The starting design is a 65-residue helical minibinder that lays its second and third helices against a largely helical patch of a regulatory LuxR family protein from Umboniibacter. All structures and binding effects here are predicted by computer, not measured in a laboratory.

Target: MGHSRISTLICSNSALMAQGISVAIDALFNQVSNVCLTPHYENQRPTIAAYPLVIIDSGSDFCDKIMEELNRTKTNRTTIFIIGEQWAIEPEFPFHAIERDIELKRFEEVIRHVVSAKYDVRERPADLTKMQEEVVHLVVQGMVNKEIARQLAISEATVRTHLTAIYRRLRVKNRTEAAVVAREYFIAHGH

Starting design: SSRKEELREIMLELYEAVGPKKVYEDFERALDNGASVQYLEDFASDILEVYSEKYPQVAYLQNLV

Modelled complex:
């Protein structure tokens, strides 16, 4: 039923960087409401501490002013990440540090870990490829790997590899959970 | 086509590095039987998603699919 959403404020001197962070957050969670605060922000400036999640791309006068505002604000309802540790105005609030050269997959893992622990947010399940849909459809019909391999004219080793990828995308631990989640997936995608 | 041959080269490089013989044979059979580019891309993507995590030295191959 319904997907959790989390309001995220992304602060950066670079609109491109802010957009890149926004896309990464959107990929993690269904129906995420992101606002990018940059020097050329055209809307009424948001109240930063009103956001449950704030991500600051450090290393600019613009973001130093953001940190100064946060130093004067009660932040106990806000989870704050700072990318890089480059500031003229030292943060006096609790935050999670992220290395500037962090890999995207690791960035996603760090955000997911902290956010899932603090907010009841369901991660967005990845769409399955057509190949994965074919394999998992046969699982839902109750076929064992040998039967699936025969049906698709591939080896059982290849079936197991496809299933491993499917389990990861559906965020399930085993075949039984996969069958349950796959039925919901097919309903949601018009099967 | 040129894309199908690129995918063959990627899967061959994976096989030579970490040896999933049955998986490579299945890929090559599908290619020889005229499977579509999309089918072969999906196949390679699934395999590389799993093998890139298990064997970081071949993870760069995932970017080519």

On binder helix 2, K22 and D26 meet the target loop around S155. Along helix 3, Y39 and F43 rest on target M131, D46 hydrogen-bonds to Q132 and H162, and E49 and E53 pair with R169 and R168. Each step makes swaps in the parent sequence, the best binder so far. Residues numbered above 65 always belong to the target.

What does V23Q+F43L+E49K do to the starting design? The modelled interface deteriorates sharply, and no reliable pose remains. V23 only grazed the target, but F43 packed on M131 and T158, and E49 paired with R169. Lysine beside that arginine may be repelled, though the three swaps cannot be separated.

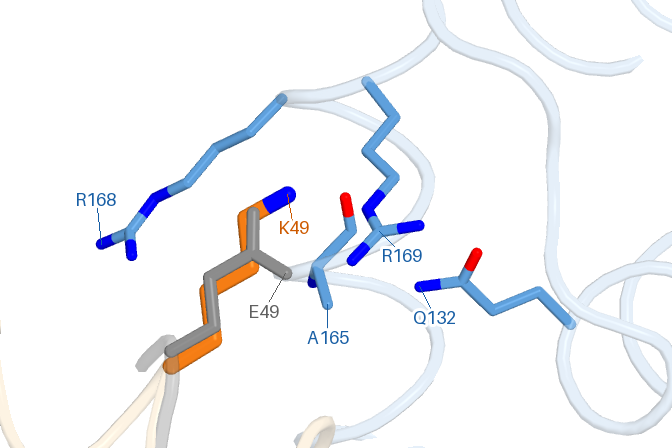
E49K on the earlier pose near target Q132, A165, R168 and R169, with the old side chain gray, the new one orange and target residues blue. These views use one predicted model apiece and draw its polar contacts as dashes; the text counts only contacts that most of the models share.

How does E53Q fare? The modelled interface is essentially unchanged, so the parent sequence stays. Glutamine loses the salt bridge to target R168 but still lies against it, suggesting that this charge pair is dispensable.

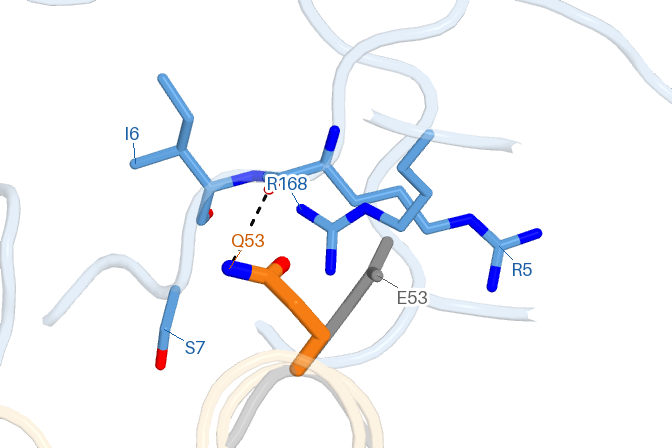
E53Q with target R168, R5, I6 and S7.

What follows from V23Y+F43Q? A large deterioration of the modelled interface, with no dependable placement. Bulky tyrosine may crowd target T158 and T161, or polar glutamine may be a poor substitute for the ring that covered M131.

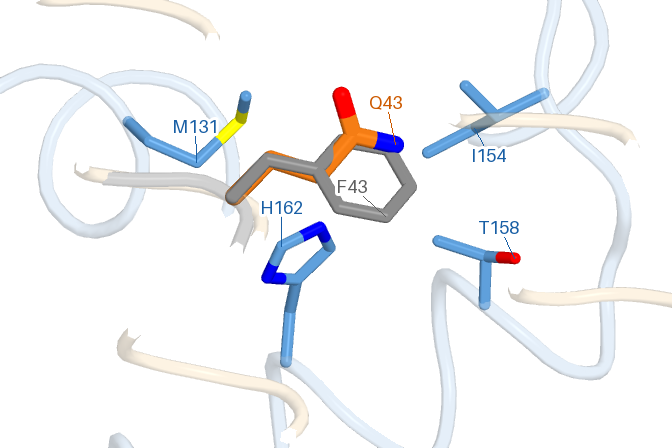
F43Q on the earlier pose, near target M131, I154, T158 and H162.

What is the effect of Y39F? The modelled interface deteriorates, and the pose becomes uncertain. Y39 packed on target M131, and only its hydroxyl is removed. That contact does not explain the loss, though the position may prefer a polar tip.

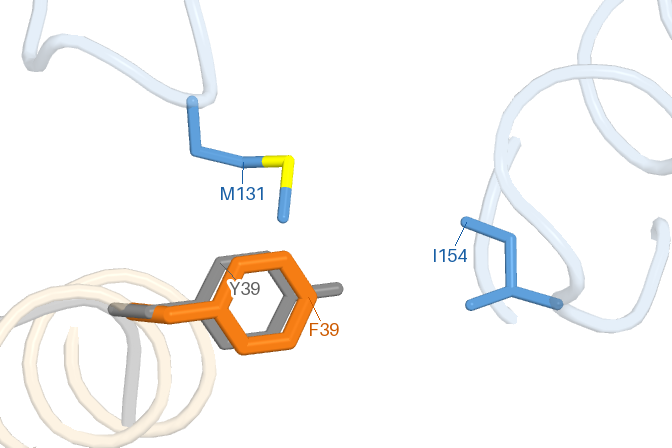
Y39F beside target M131 and I154.

Where does D42E+F43V+Y51E lead? The modelled interface holds about level, and the swaps are not kept. E42 stays on target T129 and adds a hydrogen bond to the M131 backbone, while V43 trades M131 and T158 for H162. E51 leaves T161, and the E49–R169 bridge disappears. Gains and losses may cancel.

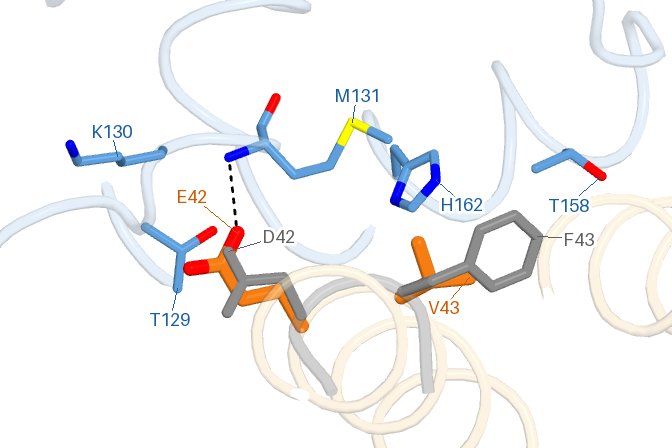
D42E and F43V among target T129, K130, M131, T158 and H162.

What happens with K22E+Y39R? The modelled interface improves, and this becomes the parent sequence. E22 keeps the contact with target S155 and adds A157. R39 still packs on M131, and its positive tip now forms a salt bridge with E134. Either swap, or both, could be responsible.

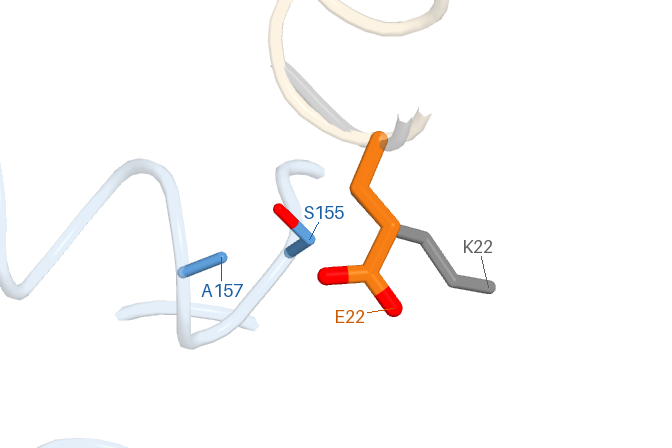
K22E beside target S155 and A157.

How does this parent take D26E+I47L+Q62H? Its modelled interface deteriorates severely, leaving no trustworthy pose. D26 hydrogen-bonded to target S155, including its backbone, and to T158. I47 rested on T161, while Q62, on helix 4, only brushed R77. Lengthening the acid may strain its bonds, but the other swaps cloud the cause.

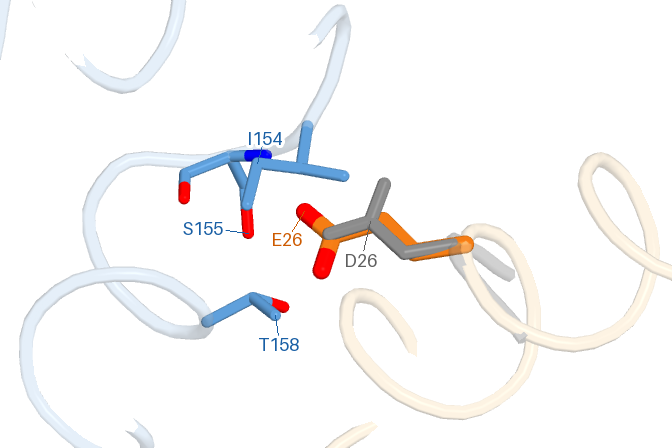
D26E on the earlier pose, near target I154, S155 and T158.

And D26E+N63Q? The modelled interface deteriorates. E26 keeps the hydrogen bonds, but the binder shifts: its R29 gains a bond to the target A153 backbone, while E22 leaves S155 and A157, and Y51 leaves T161. Q63 loses a faint touch on N76 and R77. The longer acid plausibly holds on by displacing its neighbours.

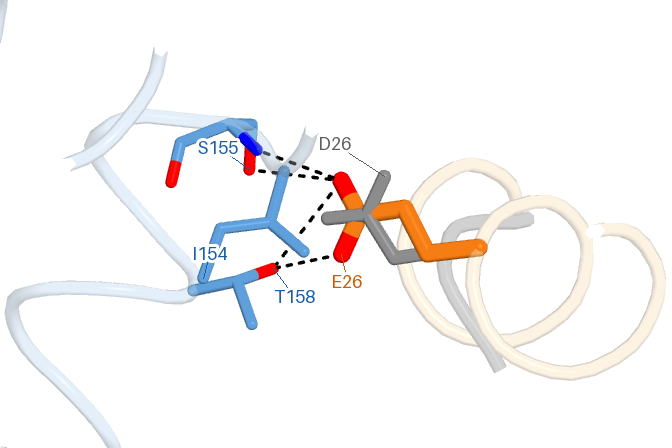
D26E with target I154, S155 and T158.

What comes of E22R? This swap makes the modelled interface deteriorate. Arginine touches target S155 but misses A157, as the original lysine did. Glutamate seems better suited here than a long, positive side chain.

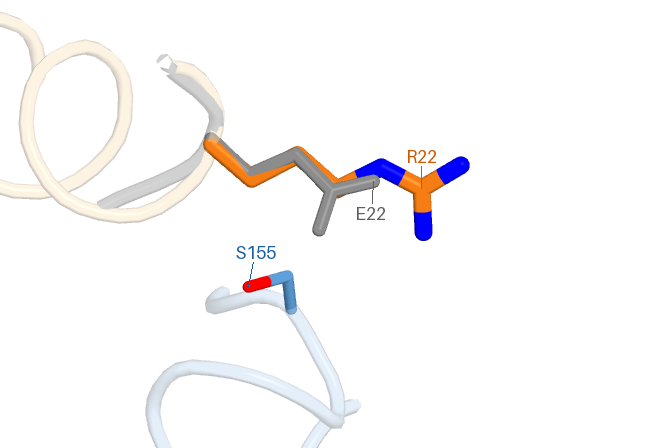
E22R next to target S155.

What about V50E+E53K+Y60N? The modelled interface deteriorates and the pose moves. E50 keeps target T161 and T164 but loses A165, and K53 replaces a salt bridge with a like charge near R168. Binder E49 settles on R168, while E22 loses A157 and Y51 loses T161. Position 60 has no steady contact either way, so repulsion or poorer packing is the likelier cause.

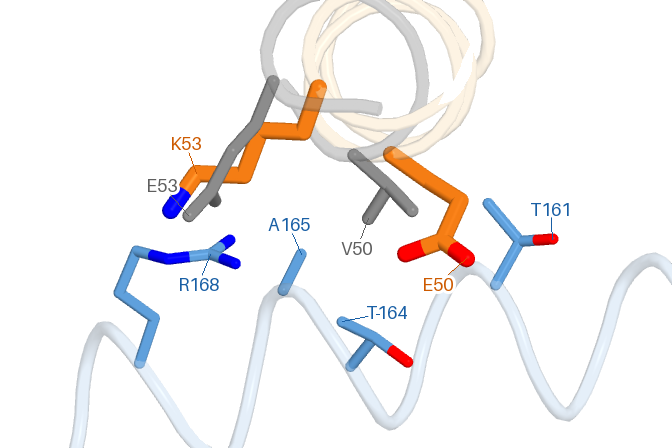
V50E and E53K facing target T161, T164, A165 and R168.

How does D46L+E49A turn out? The deterioration of the modelled interface is large, and no convincing pose emerges. E49 only skims the target in this parent, whereas D46 hydrogen-bonds to Q132 and H162. Leucine cannot make those bonds, which makes it the stronger suspect.

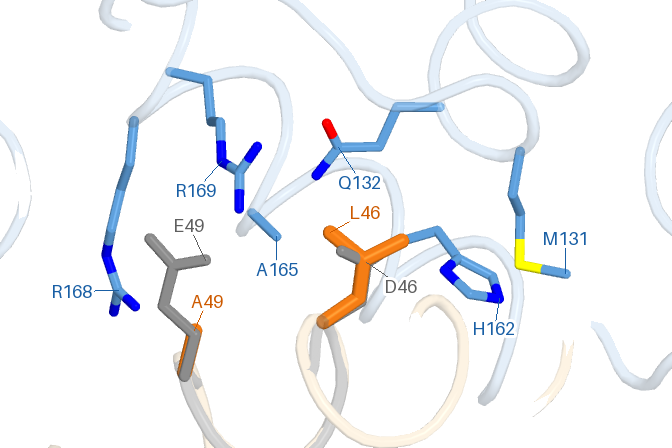
D46L and E49A on the earlier pose, near target Q132, H162, A165, R168 and R169.

What does D26A+R39Y+A59L bring? The modelled interface deteriorates greatly and has no settled pose. Alanine cannot hydrogen-bond to target S155 and T158 as D26 did, and tyrosine gives up the bridge to E134. Both losses may matter; A59 had no steady contact.

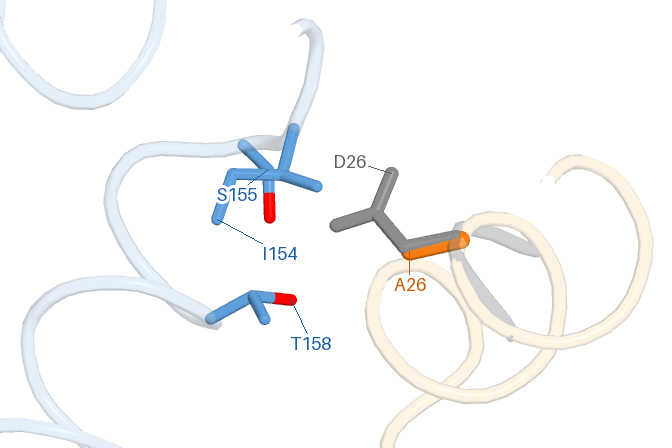
D26A on the earlier pose, by target I154, S155 and T158.

What is the result of D46F+Y60A? Again the modelled interface deteriorates sharply, without a reliable pose. Y60 had no lasting target contact, so the likelier cause is a large nonpolar ring where D46 bonded to Q132 and H162.

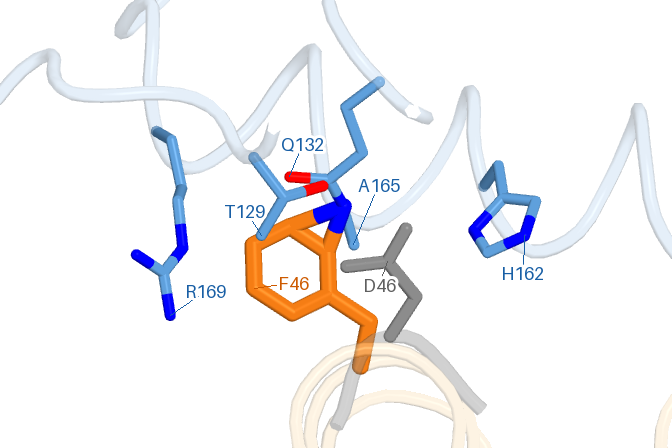
D46F among target T129, Q132, H162, A165 and R169.

What does F43I do? The modelled interface improves, and the swap is carried forward. Isoleucine keeps target M131 and H162 but releases T158. Binder V23 now packs on A157 and D26 on T158, although R39 leaves M131 and Y51 leaves T161. Removing the ring may let helix 2 settle closer.

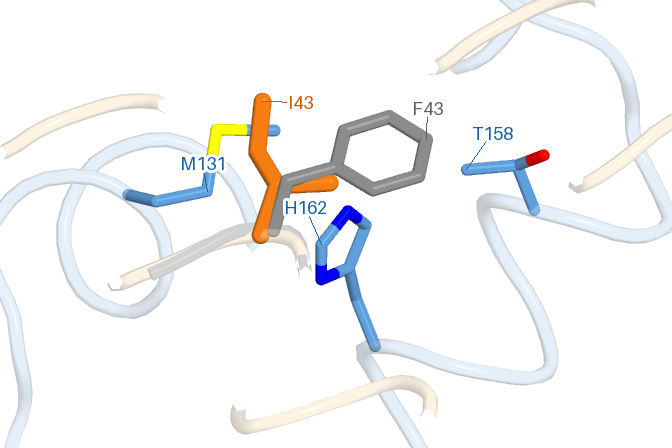
F43I with target M131, T158 and H162.

How does E22N+D42V+D46S perform? The modelled interface deteriorates heavily, with no credible placement. Three acids go at once: E22 on target S155 and A157, D42 on T129, and D46 on Q132 and H162. Serine may bond less well there, but no single swap can be blamed.

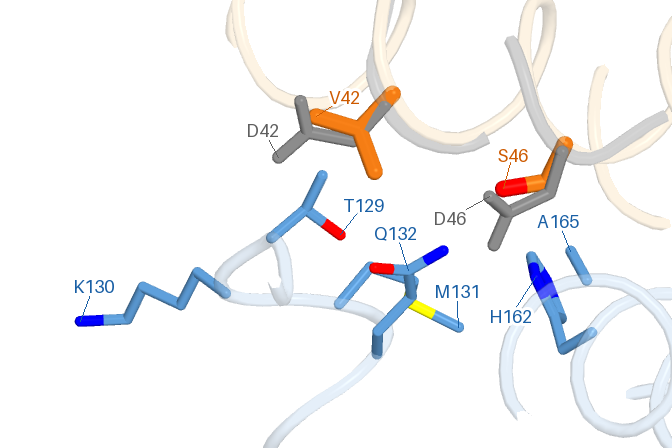
D46S and D42V on the earlier pose, near target T129, K130, M131, Q132, H162 and A165.

What changes with Q38E+Y60H? The modelled interface improves, and both swaps join the parent sequence. Q38 had no steady partner, whereas E38 packs against target K130 and forms a salt bridge with it. Binder D42 also gains M131. Position 60 still makes no steady contact, so the charge pair is the more plausible contributor.

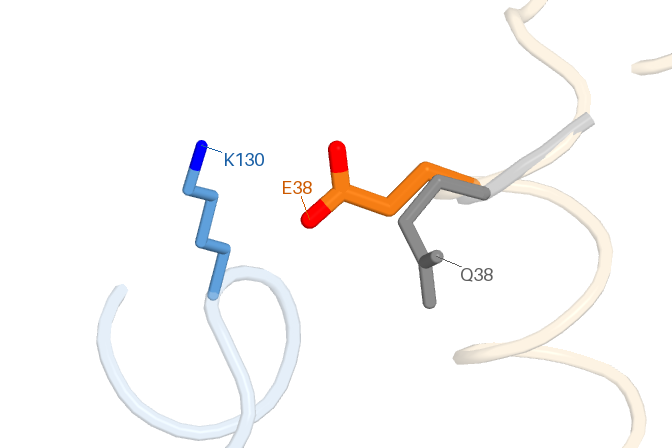
Q38E beside target K130.

Where does E22D+V23P+E53L leave the design? Its modelled interface deteriorates greatly. D22 keeps target S155 and A157, but P23 loses A157 and only grazes T158 and T161. L53 lies on R168 without a salt bridge. Since E53Q tolerated losing that bridge, proline distorting helix 2 is a reasonable, unproven explanation.

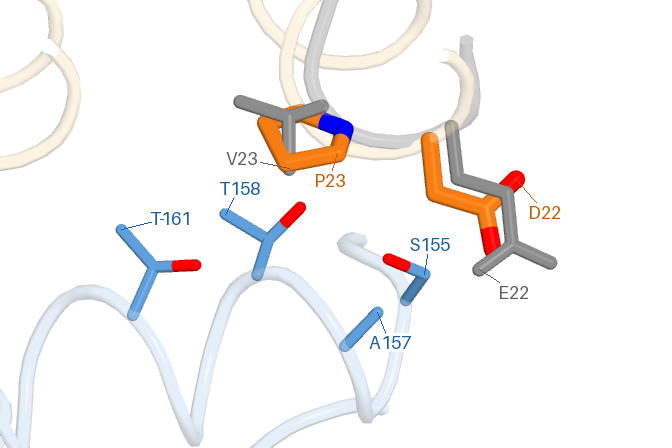
E22D and V23P near target S155, A157, T158 and T161.

What is the outcome of I43M+D46T+E49D? The modelled interface improves, and all three are kept. M43 holds target M131 but lets go of H162. T46 retains the hydrogen bond to Q132 and packing on H162, losing the H162 bond and the A165 contact. D49 keeps only the salt bridge from the several contacts E49 makes with R168 in this parent. Elsewhere, binder D26 packs on S155, R39 regains M131 and D42 hydrogen-bonds to T129, while I47 leaves T161. The gain may come from this overall reseating.

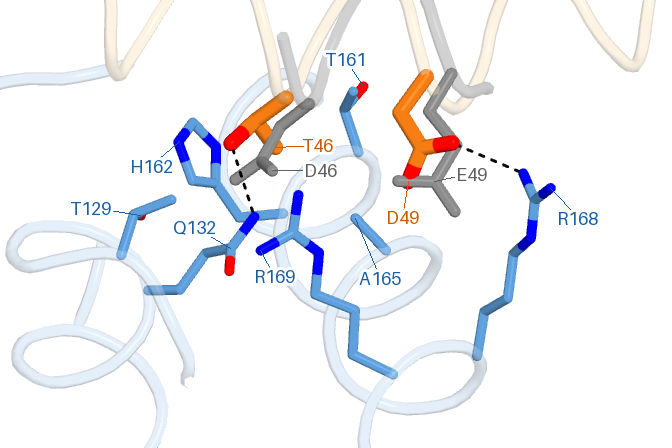
D46T and E49D among target T129, Q132, T161, H162, A165, R168 and R169.

That design is the best overall. It carries K22E+Q38E+Y39R+F43M+D46T+E49D+Y60H, and its modelled interface is confidently placed and greatly improved over the start.

Final design: SSRKEELREIMLELYEAVGPKEVYEDFERALDNGASVERLEDMASTILDVYSEKYPQVAHLQNLV

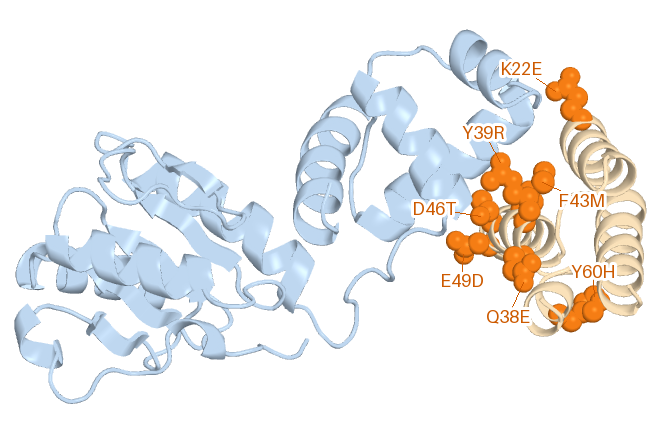
The final complex, with the target pale blue, the binder pale orange and side chains that differ from the start as orange spheres.

For this target, the predictions favor an aspartate at binder position 26, bonded to target S155 and T158, with E22 and V23 against A157. On helix 3, they favor R39 lying along M131 to reach E134, D42 bonded around T129, and isoleucine or methionine at 43 on M131. Position 46 suits aspartate or threonine, compact residues that bond to Q132, although serine did poorly alongside other swaps. V50 covers T161, T164 and A165. Acids at 49 and 53 complement R168, with glutamine tolerated at 53. E38 can pair with K130, but that contact is not among those holding the final model.

The predictions disfavor arginine at 22 and phenylalanine at 39. Less certainly, because these came with other swaps, they argue against replacing D26, proline at 23, large nonpolar residues at 46, and lysines facing the target's R168 and R169.